# A minibinder for an OsmC family peroxiredoxin

The binder covers a largely helical surface of an OsmC family peroxiredoxin from Bacillaceae, where lysines and arginines surround a methionine, an isoleucine and an asparagine. All structures and outcomes here are model predictions, and experiments might show different effects on binding.

Target sequence: MDIQWNQNGFHADLAFGRLDISSREEAGFRPYQLMIASIAVCSGTVLHNILEKKRIQLKDMIIQAKEERIPEEAGRIKSIHLHFILKGEHLKSDQIQKTLRMALRNCAMVRSVENSIDIKETFEIQSCFKLSSMRNR

Starting design, 83 residues: MDKELLKEEAKEFVKELRKRFPKMLPTERLVKNMEKAAFGMFIDNDTPEEVADELMMYMKDYATDDDYEFFVERAREILEKVN

Structure prediction before any mutation:
Amino acid sequence: MDIQWNQNGFHADLAFGRLDISSREEAGFRPYQLMIASIAVCSGTVLHNILEKKRIQLKDMIIQAKEERIPEEAGRIKSIHLHFILKGEHLKSDQIQKTLRMALRNCAMVRSVENSIDIKETFEIQSCFKLSSMRNR
Amino acid sequence: MDKELLKEEAKEFVKELRKRFPKMLPTERLVKNMEKAAFGMFIDNDTPEEVADELMMYMKDYATDDDYEFFVERAREILEKVN
């Protein structure tokens, strides 16, 4: 990977396309956002793969990532909270909790930063439960 | 589950892994990291087959299909001791 300086920041020509990186949001993606996105996507991908092996089908997944930075340490990322919003049928909370721990244990991006960034994971399950089921009780 | 016994069983299991895969765990730091990972695998998986599946994923650069039955058998023995 070659990363080239330009008037507005840096760019890299990757296989999928050009990636513009800059400290200025109008000129490219900020470095800390790319770091957070890579960690979140790696975690979500491993989680999805494990659930598929268990024959658990997700209808949707949203990952909300929130960082905490330390201004006194040059704005270093202190922690990242990954909140997983999972949509699907018959999702069991205890199973998801164990599978999420398994996903982070097997996530290369999380393991790469675990000694410097505190990674916290939480989740919520959004049910596909219909109001008509309540009427049949 | 007896978690104190599981800690000891995980340490013994990692010694076996170190003998079977000598290039994987060359340092004590890596041994201790594997002990923590193995402990978590036994906590978070319900069956020997599930533990073996995670071991295959975690150790994908070293383990082959020939190692799967070894993982299942050892996981079964450990889970029976600690449950």

The starting binder docks mainly through helices 2 and 3. Its D44, D46, E50 and E54 form salt bridges with the target's basic side chains, while its A37, M57 and Y58 add packing or hydrogen bonding. Each variant is made from, and compared with, the best design so far, called the working design. Mutations always refer to the binder.

## A38V

A38V ranks about level with the starting design, which remains the working design. Neither alanine nor the larger valine makes a lasting target contact from this helix 2 position, so the added bulk appears to matter little.

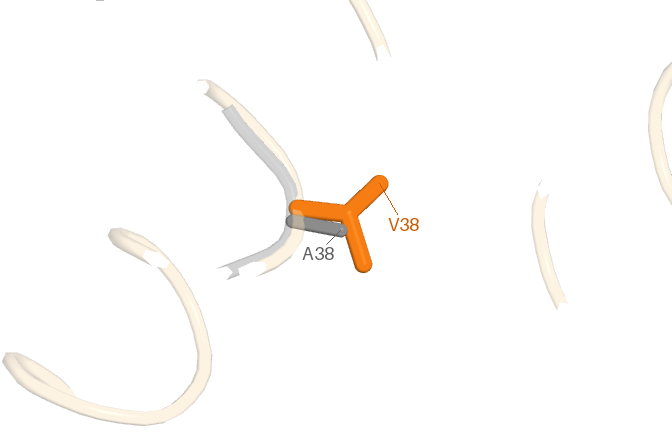
A38V, with the old side chain gray and the new one orange; target residues, blue in these close-ups, are too distant to be drawn here. Throughout, dashed lines are the polar contacts of just the one model drawn; some don't hold up in repeat predictions, and the text doesn't count them.

## E54K

E54K comes out far behind in the prediction and is dropped. In helix 3, E54 packs against the target's M102, forms a salt bridge with R105 and hydrogen-bonds to N106. The lysine variant cannot be placed reliably, probably because it sets a positive charge against the arginine that glutamate attracts.

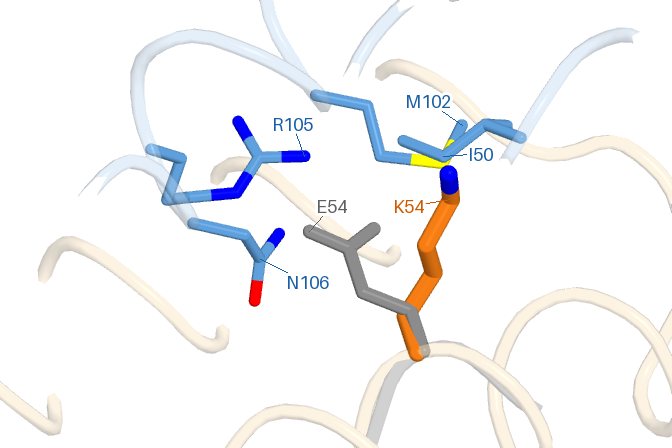
E54K laid onto the earlier design's pose, with target I50, M102, R105 and N106.

## R29Q

R29Q is strongly favored by the calculation and becomes the working design. In helix 2, arginine only grazes the target's loop residue N115, whereas glutamine packs against it. One turn along, the binder's N33 gains packing on the target's E114 and a hydrogen bond to N115. A shorter, neutral side chain may let this part of the helix settle against the loop.

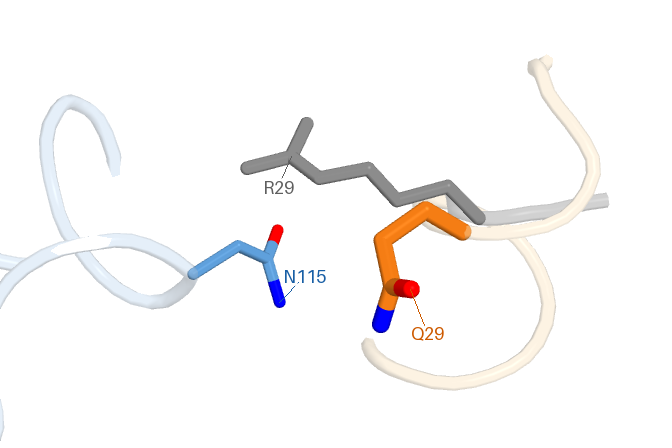
R29Q beside target N115, with the old binder laid onto the new pose.

## N45H/M57L/M59A

N45H/M57L/M59A ranks far lower and is discarded. In the working design, binder M57 in helix 3 rests against the target's I50, M102 and N106, loop residue N45 brushes M102, and M59 has no persistent contact. Branched leucine might fit less well than flexible methionine, but without a dependable pose or separate mutations the cause stays open.

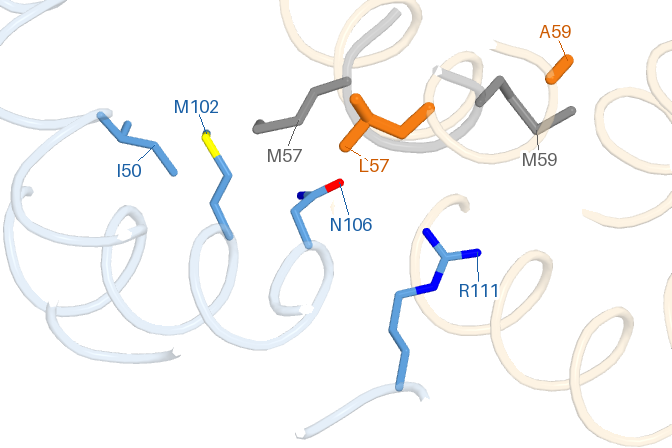
M57L and M59A laid onto the earlier design's pose, with target I50, M102, N106 and R111.

## K15A/Q29R/L30Q

The calculation strongly disfavors K15A/Q29R/L30Q, so Q29 stays. Binder positions 15 (helix 1) and 30 (helix 2) make no regular target contact before or after. The restored arginine still packs on the target's N115, but binder N33 loses its packing on E114. This agrees with the earlier preference for glutamine, although the other mutations may contribute.

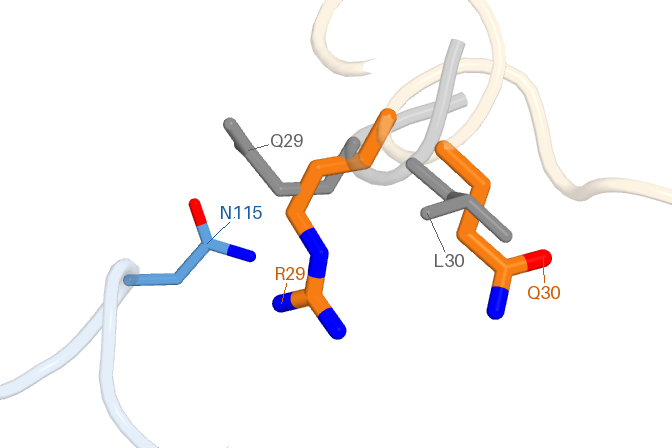
Q29R and L30Q near target N115.

## E54D

E54D ranks lower and is not kept. Aspartate retains the salt bridge to the target's R105 and packs on M102 and R105, but loses the hydrogen bond to N106. Elsewhere, binder A37 and M41 gain packing on R105, the hydrogen bond to target N115 passes from N33 to Q29, and binder D44 stops packing on target K98. The shorter acid seems to require a less favorable fit.

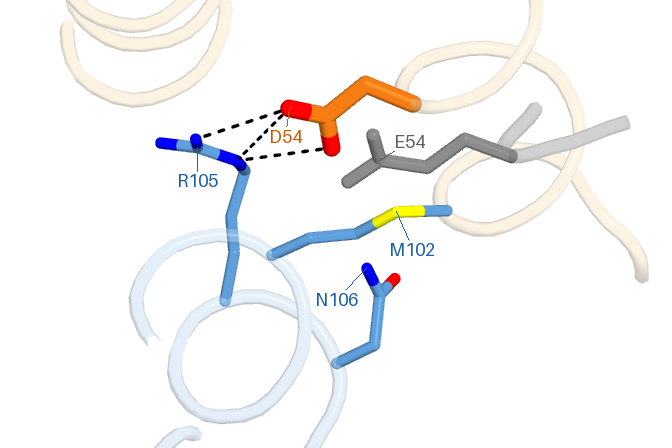
E54D with target M102, R105 and N106.

## A37L/G40A/E54I

A37L/G40A/E54I falls far behind in the prediction, and the working design stands. Binder A37 and G40, in helix 2, sit at the fringe of the target's R105, and both are enlarged as isoleucine removes the charge that pairs with it. No trustworthy pose emerges. Crowding and the missing salt bridge are both plausible causes.

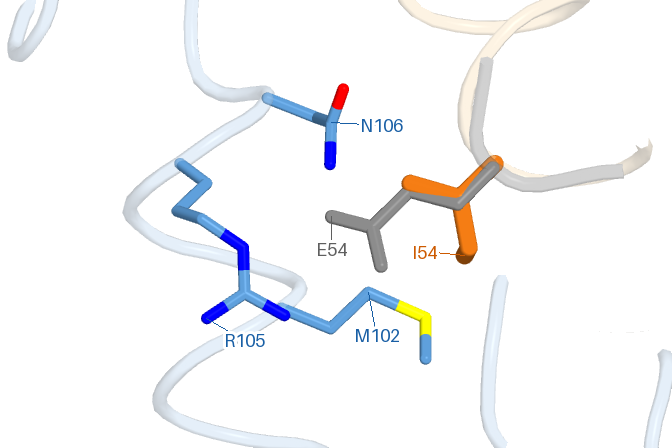
E54I laid onto the earlier design's pose, with target M102, R105 and N106.

## G40A/D44Q/N45I

G40A/D44Q/N45I is predicted to destabilize the complex severely and is set aside. Binder D44, late in helix 2, packs on the target's K98 and forms salt bridges with R101 and R105, while G40 and N45 make only glancing contacts. The variant's placement is uncertain. Neutralizing D44 is a likely cause, though it is not isolated here.

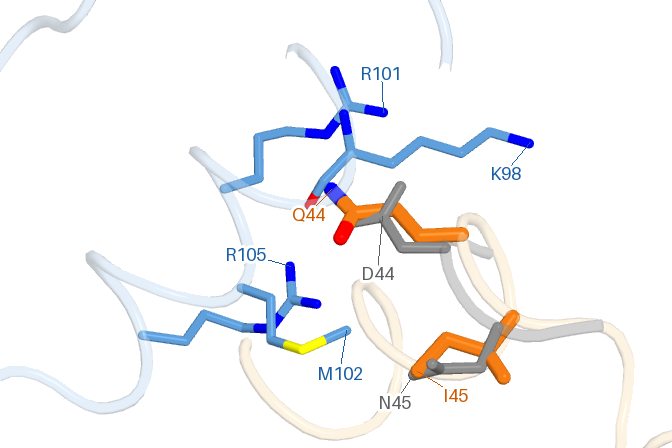
D44Q and N45I laid onto the earlier design's pose, with target K98, R101, M102 and R105.

## E54K with Q29 present

E54K, now made in the R29Q background, again ranks far lower and is rejected. The model finds no reliable pose once glutamate's contacts with the target's M102, R105 and N106 are disturbed. The gain at binder position 29 apparently cannot offset a charge reversal here.

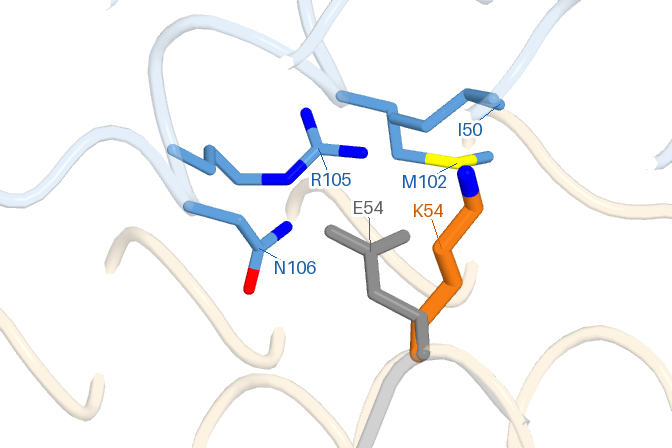
E54K laid onto the earlier design's pose, beside target I50, M102, R105 and N106.

## D44E/D46N/E54D

D44E/D46N/E54D is heavily disfavored by the calculation and is not carried forward. Binder E44 keeps the salt bridge to target R105 but merely packs on R101 and no longer packs on K98. Loop position 46 skims K98 as either residue, and D54 lacks the hydrogen bond to N106.

Binder M41 and Y58 gain packing on R105, and Q29 a hydrogen bond to N115, without making up the difference. Since E54D alone costs less, the other mutations probably add to the loss.

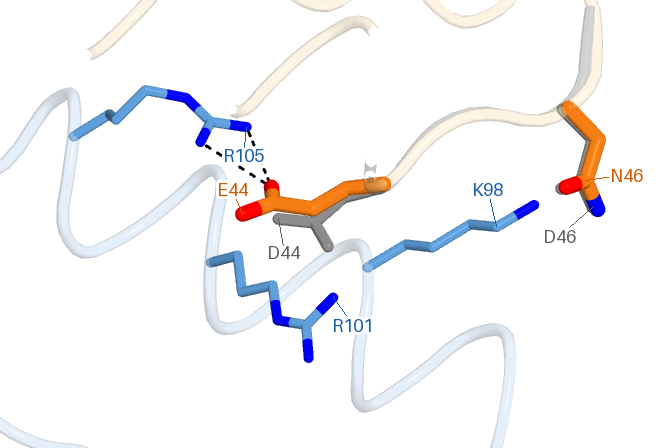
D44E and D46N with target K98, R101 and R105, the old binder laid onto the new pose.

## L30Q/A38V/N45H

L30Q/A38V/N45H comes out ahead in the prediction and becomes the working design. Binder positions 30 and 38 still have no sustained target contact, and H45 lightly touches the target's R105 as well as the M102 that asparagine brushed. These small differences do not explain the gain, and no single mutation can be credited. L30Q and N45H both appeared in lower-ranking variants, so a group's outcome need not describe each member.

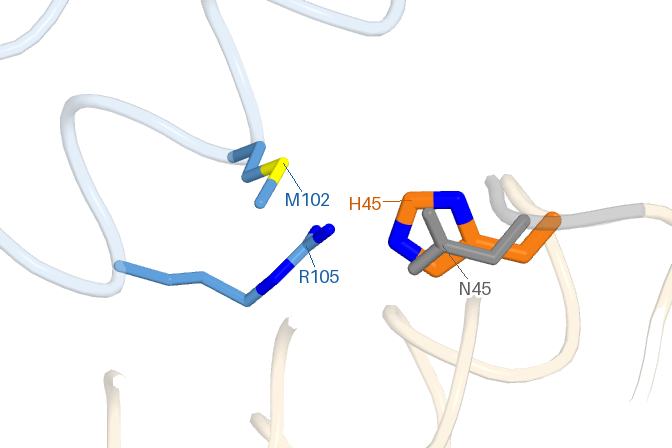
N45H with target M102 and R105.

## Q29T/D44S/E54Q

Q29T/D44S/E54Q ranks far below the new working design and is dropped. It neutralizes both binder acids that pair with the target's R105 and shortens the side chain lying against N115. The pose is too uncertain to interpret, but the loss of charge pairing is a reasonable explanation.

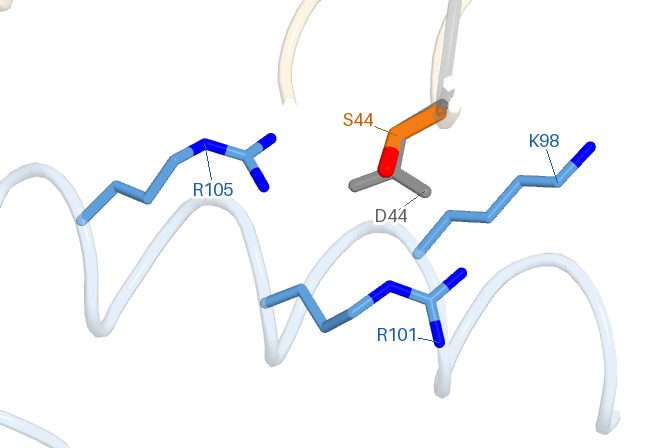
D44S laid onto the earlier design's pose, with target K98, R101 and R105.

## D44Q

On its own, D44Q is predicted to destabilize the complex greatly, so aspartate stays. Glutamine still packs on the target's K98 and hydrogen-bonds to its backbone and to R105, while binder Q29 gains a hydrogen bond to N115. The salt bridges to R101 and R105 are gone, however. Neutral hydrogen bonds seem a poor substitute for a short acid between these arginines.

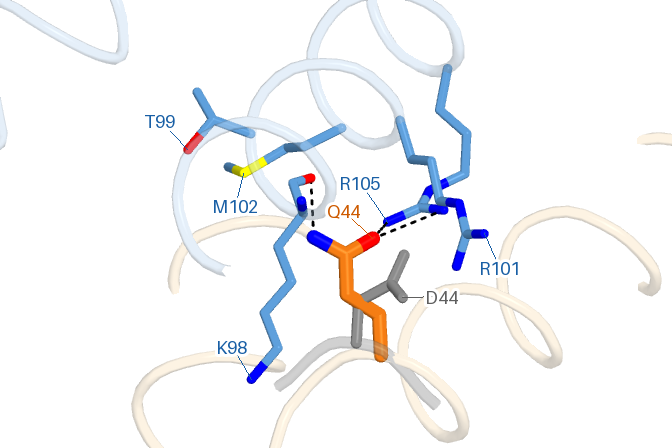
D44Q with target K98, T99, R101, M102 and R105.

## N33D/D44E/H45N

The prediction puts N33D/D44E/H45N far behind, leaving the working design unchanged. Binder N33 packs on the target's E114 and hydrogen-bonds to E114 and N115, so aspartate there may be repelled by E114. The variant also lengthens the acid facing R101 and R105 and undoes the peripheral histidine. It has no well-defined pose, and the effects cannot be separated.

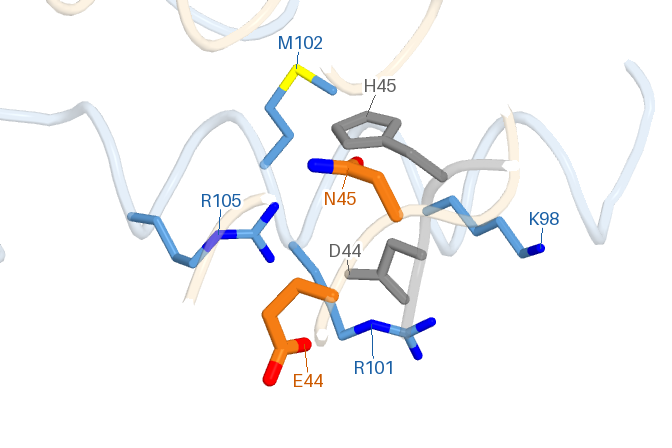
D44E and H45N with target K98, R101, M102 and R105.

## H45L/E54H/Y58E

H45L/E54H/Y58E ranks much lower and is discarded. In the working design, binder Y58 in helix 3 packs on the target's R111 and takes part in a backbone hydrogen bond with N106. The variant gives up that ring, the acid at 54 and the light contacts of H45, and cannot be docked with confidence. Losing E54 could be enough, so little is learned about Y58.

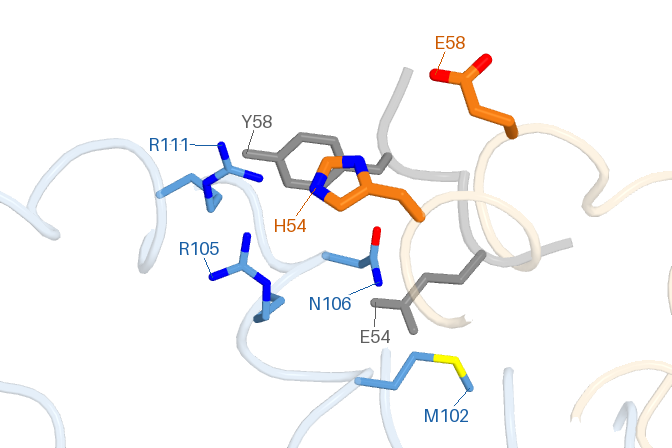
E54H and Y58E with target M102, R105, N106 and R111.

## N33Y/A37G/E54Q

N33Y/A37G/E54Q is strongly disfavored by the calculation and is not adopted. Tyrosine adds bulk where asparagine meets the target's E114 and N115, glycine may loosen helix 2, and glutamine matches glutamate's size without its charge. Any of these could contribute, and as with every non-acidic residue tried at binder position 54, no convincing pose is found.

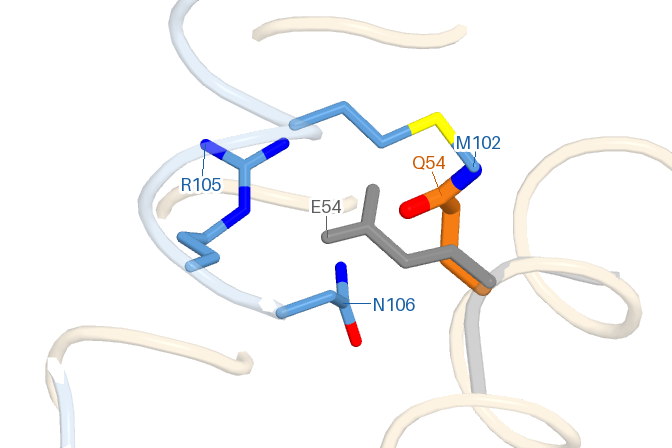
E54Q laid onto the earlier design's pose, with target M102, R105 and N106.

## A37V

A37V comes out behind in the prediction, and alanine is retained. Valine packs against the target's R105, which alanine hardly reaches, yet the added contact does not pay. Its branched side chain may suit the helix less well or hinder the arginine that binder D44 and E54 share.

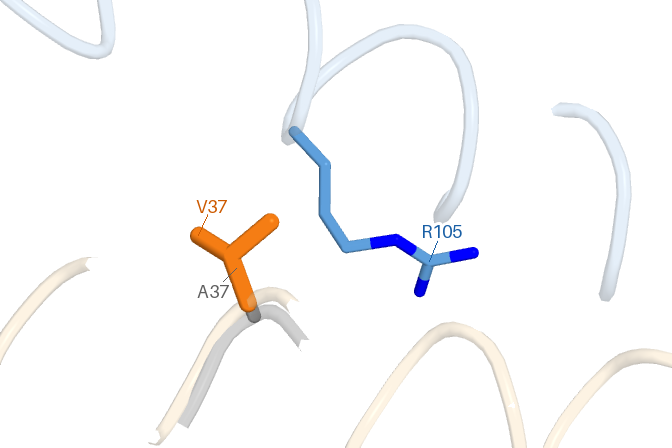
A37V beside target R105.

## E54D with Q30, V38 and H45 present

E54D ranks lower in this background too, so glutamate stays. Aspartate packs on the target's M102 and R105 and keeps both the R105 salt bridge and, this time, the N106 hydrogen bond. Binder A37 and M41 gain packing on R105, and E50 gains a salt bridge with target K98, but D44 again loses its packing on K98. The N106 bond therefore cannot be the whole explanation, and glutamate's longer reach may better suit the overall fit.

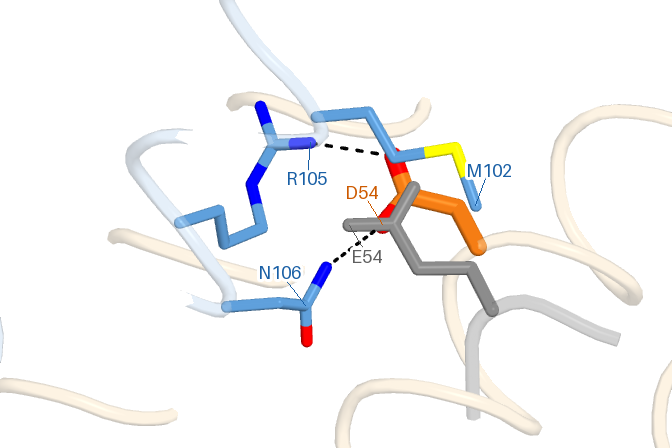
E54D beside target M102, R105 and N106.

## The final design

The best design overall carries R29Q/L30Q/A38V/N45H. It ranks far higher than the start, and its interface is predicted with confidence.

Final sequence: MDKELLKEEAKEFVKELRKRFPKMLPTEQQVKNMEKAVFGMFIDHDTPEEVADELMMYMKDYATDDDYEFFVERAREILEKVN

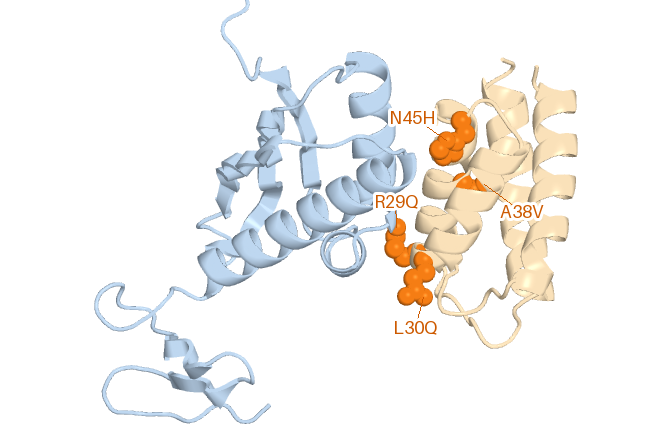
The final complex, with the target pale blue, the binder pale orange and the side chains that differ from the start as orange spheres.

## What this target wants from a binder

The predictions favor acids of particular lengths against the target's basic helix. Aspartate at binder position 44 pairs with R101 and R105 and packs on K98. Glutamate at 54 pairs with R105 while reaching M102 and N106.

At the target's E114 and N115 loop, the calculations favor neutral amides: glutamine over arginine at binder position 29, with asparagine at 33. Binder M57 packs against I50, M102 and N106, and Y58 against R111. Positions 33, 57 and 58 are never mutated alone, so their requirements are less certain.

The predictions argue against reversing or shortening the acid at 54, neutralizing the acid at 44, and replacing the small alanine at 37 with valine. They favor keeping the charge pairing around the target's R105 intact over adding contacts beside it.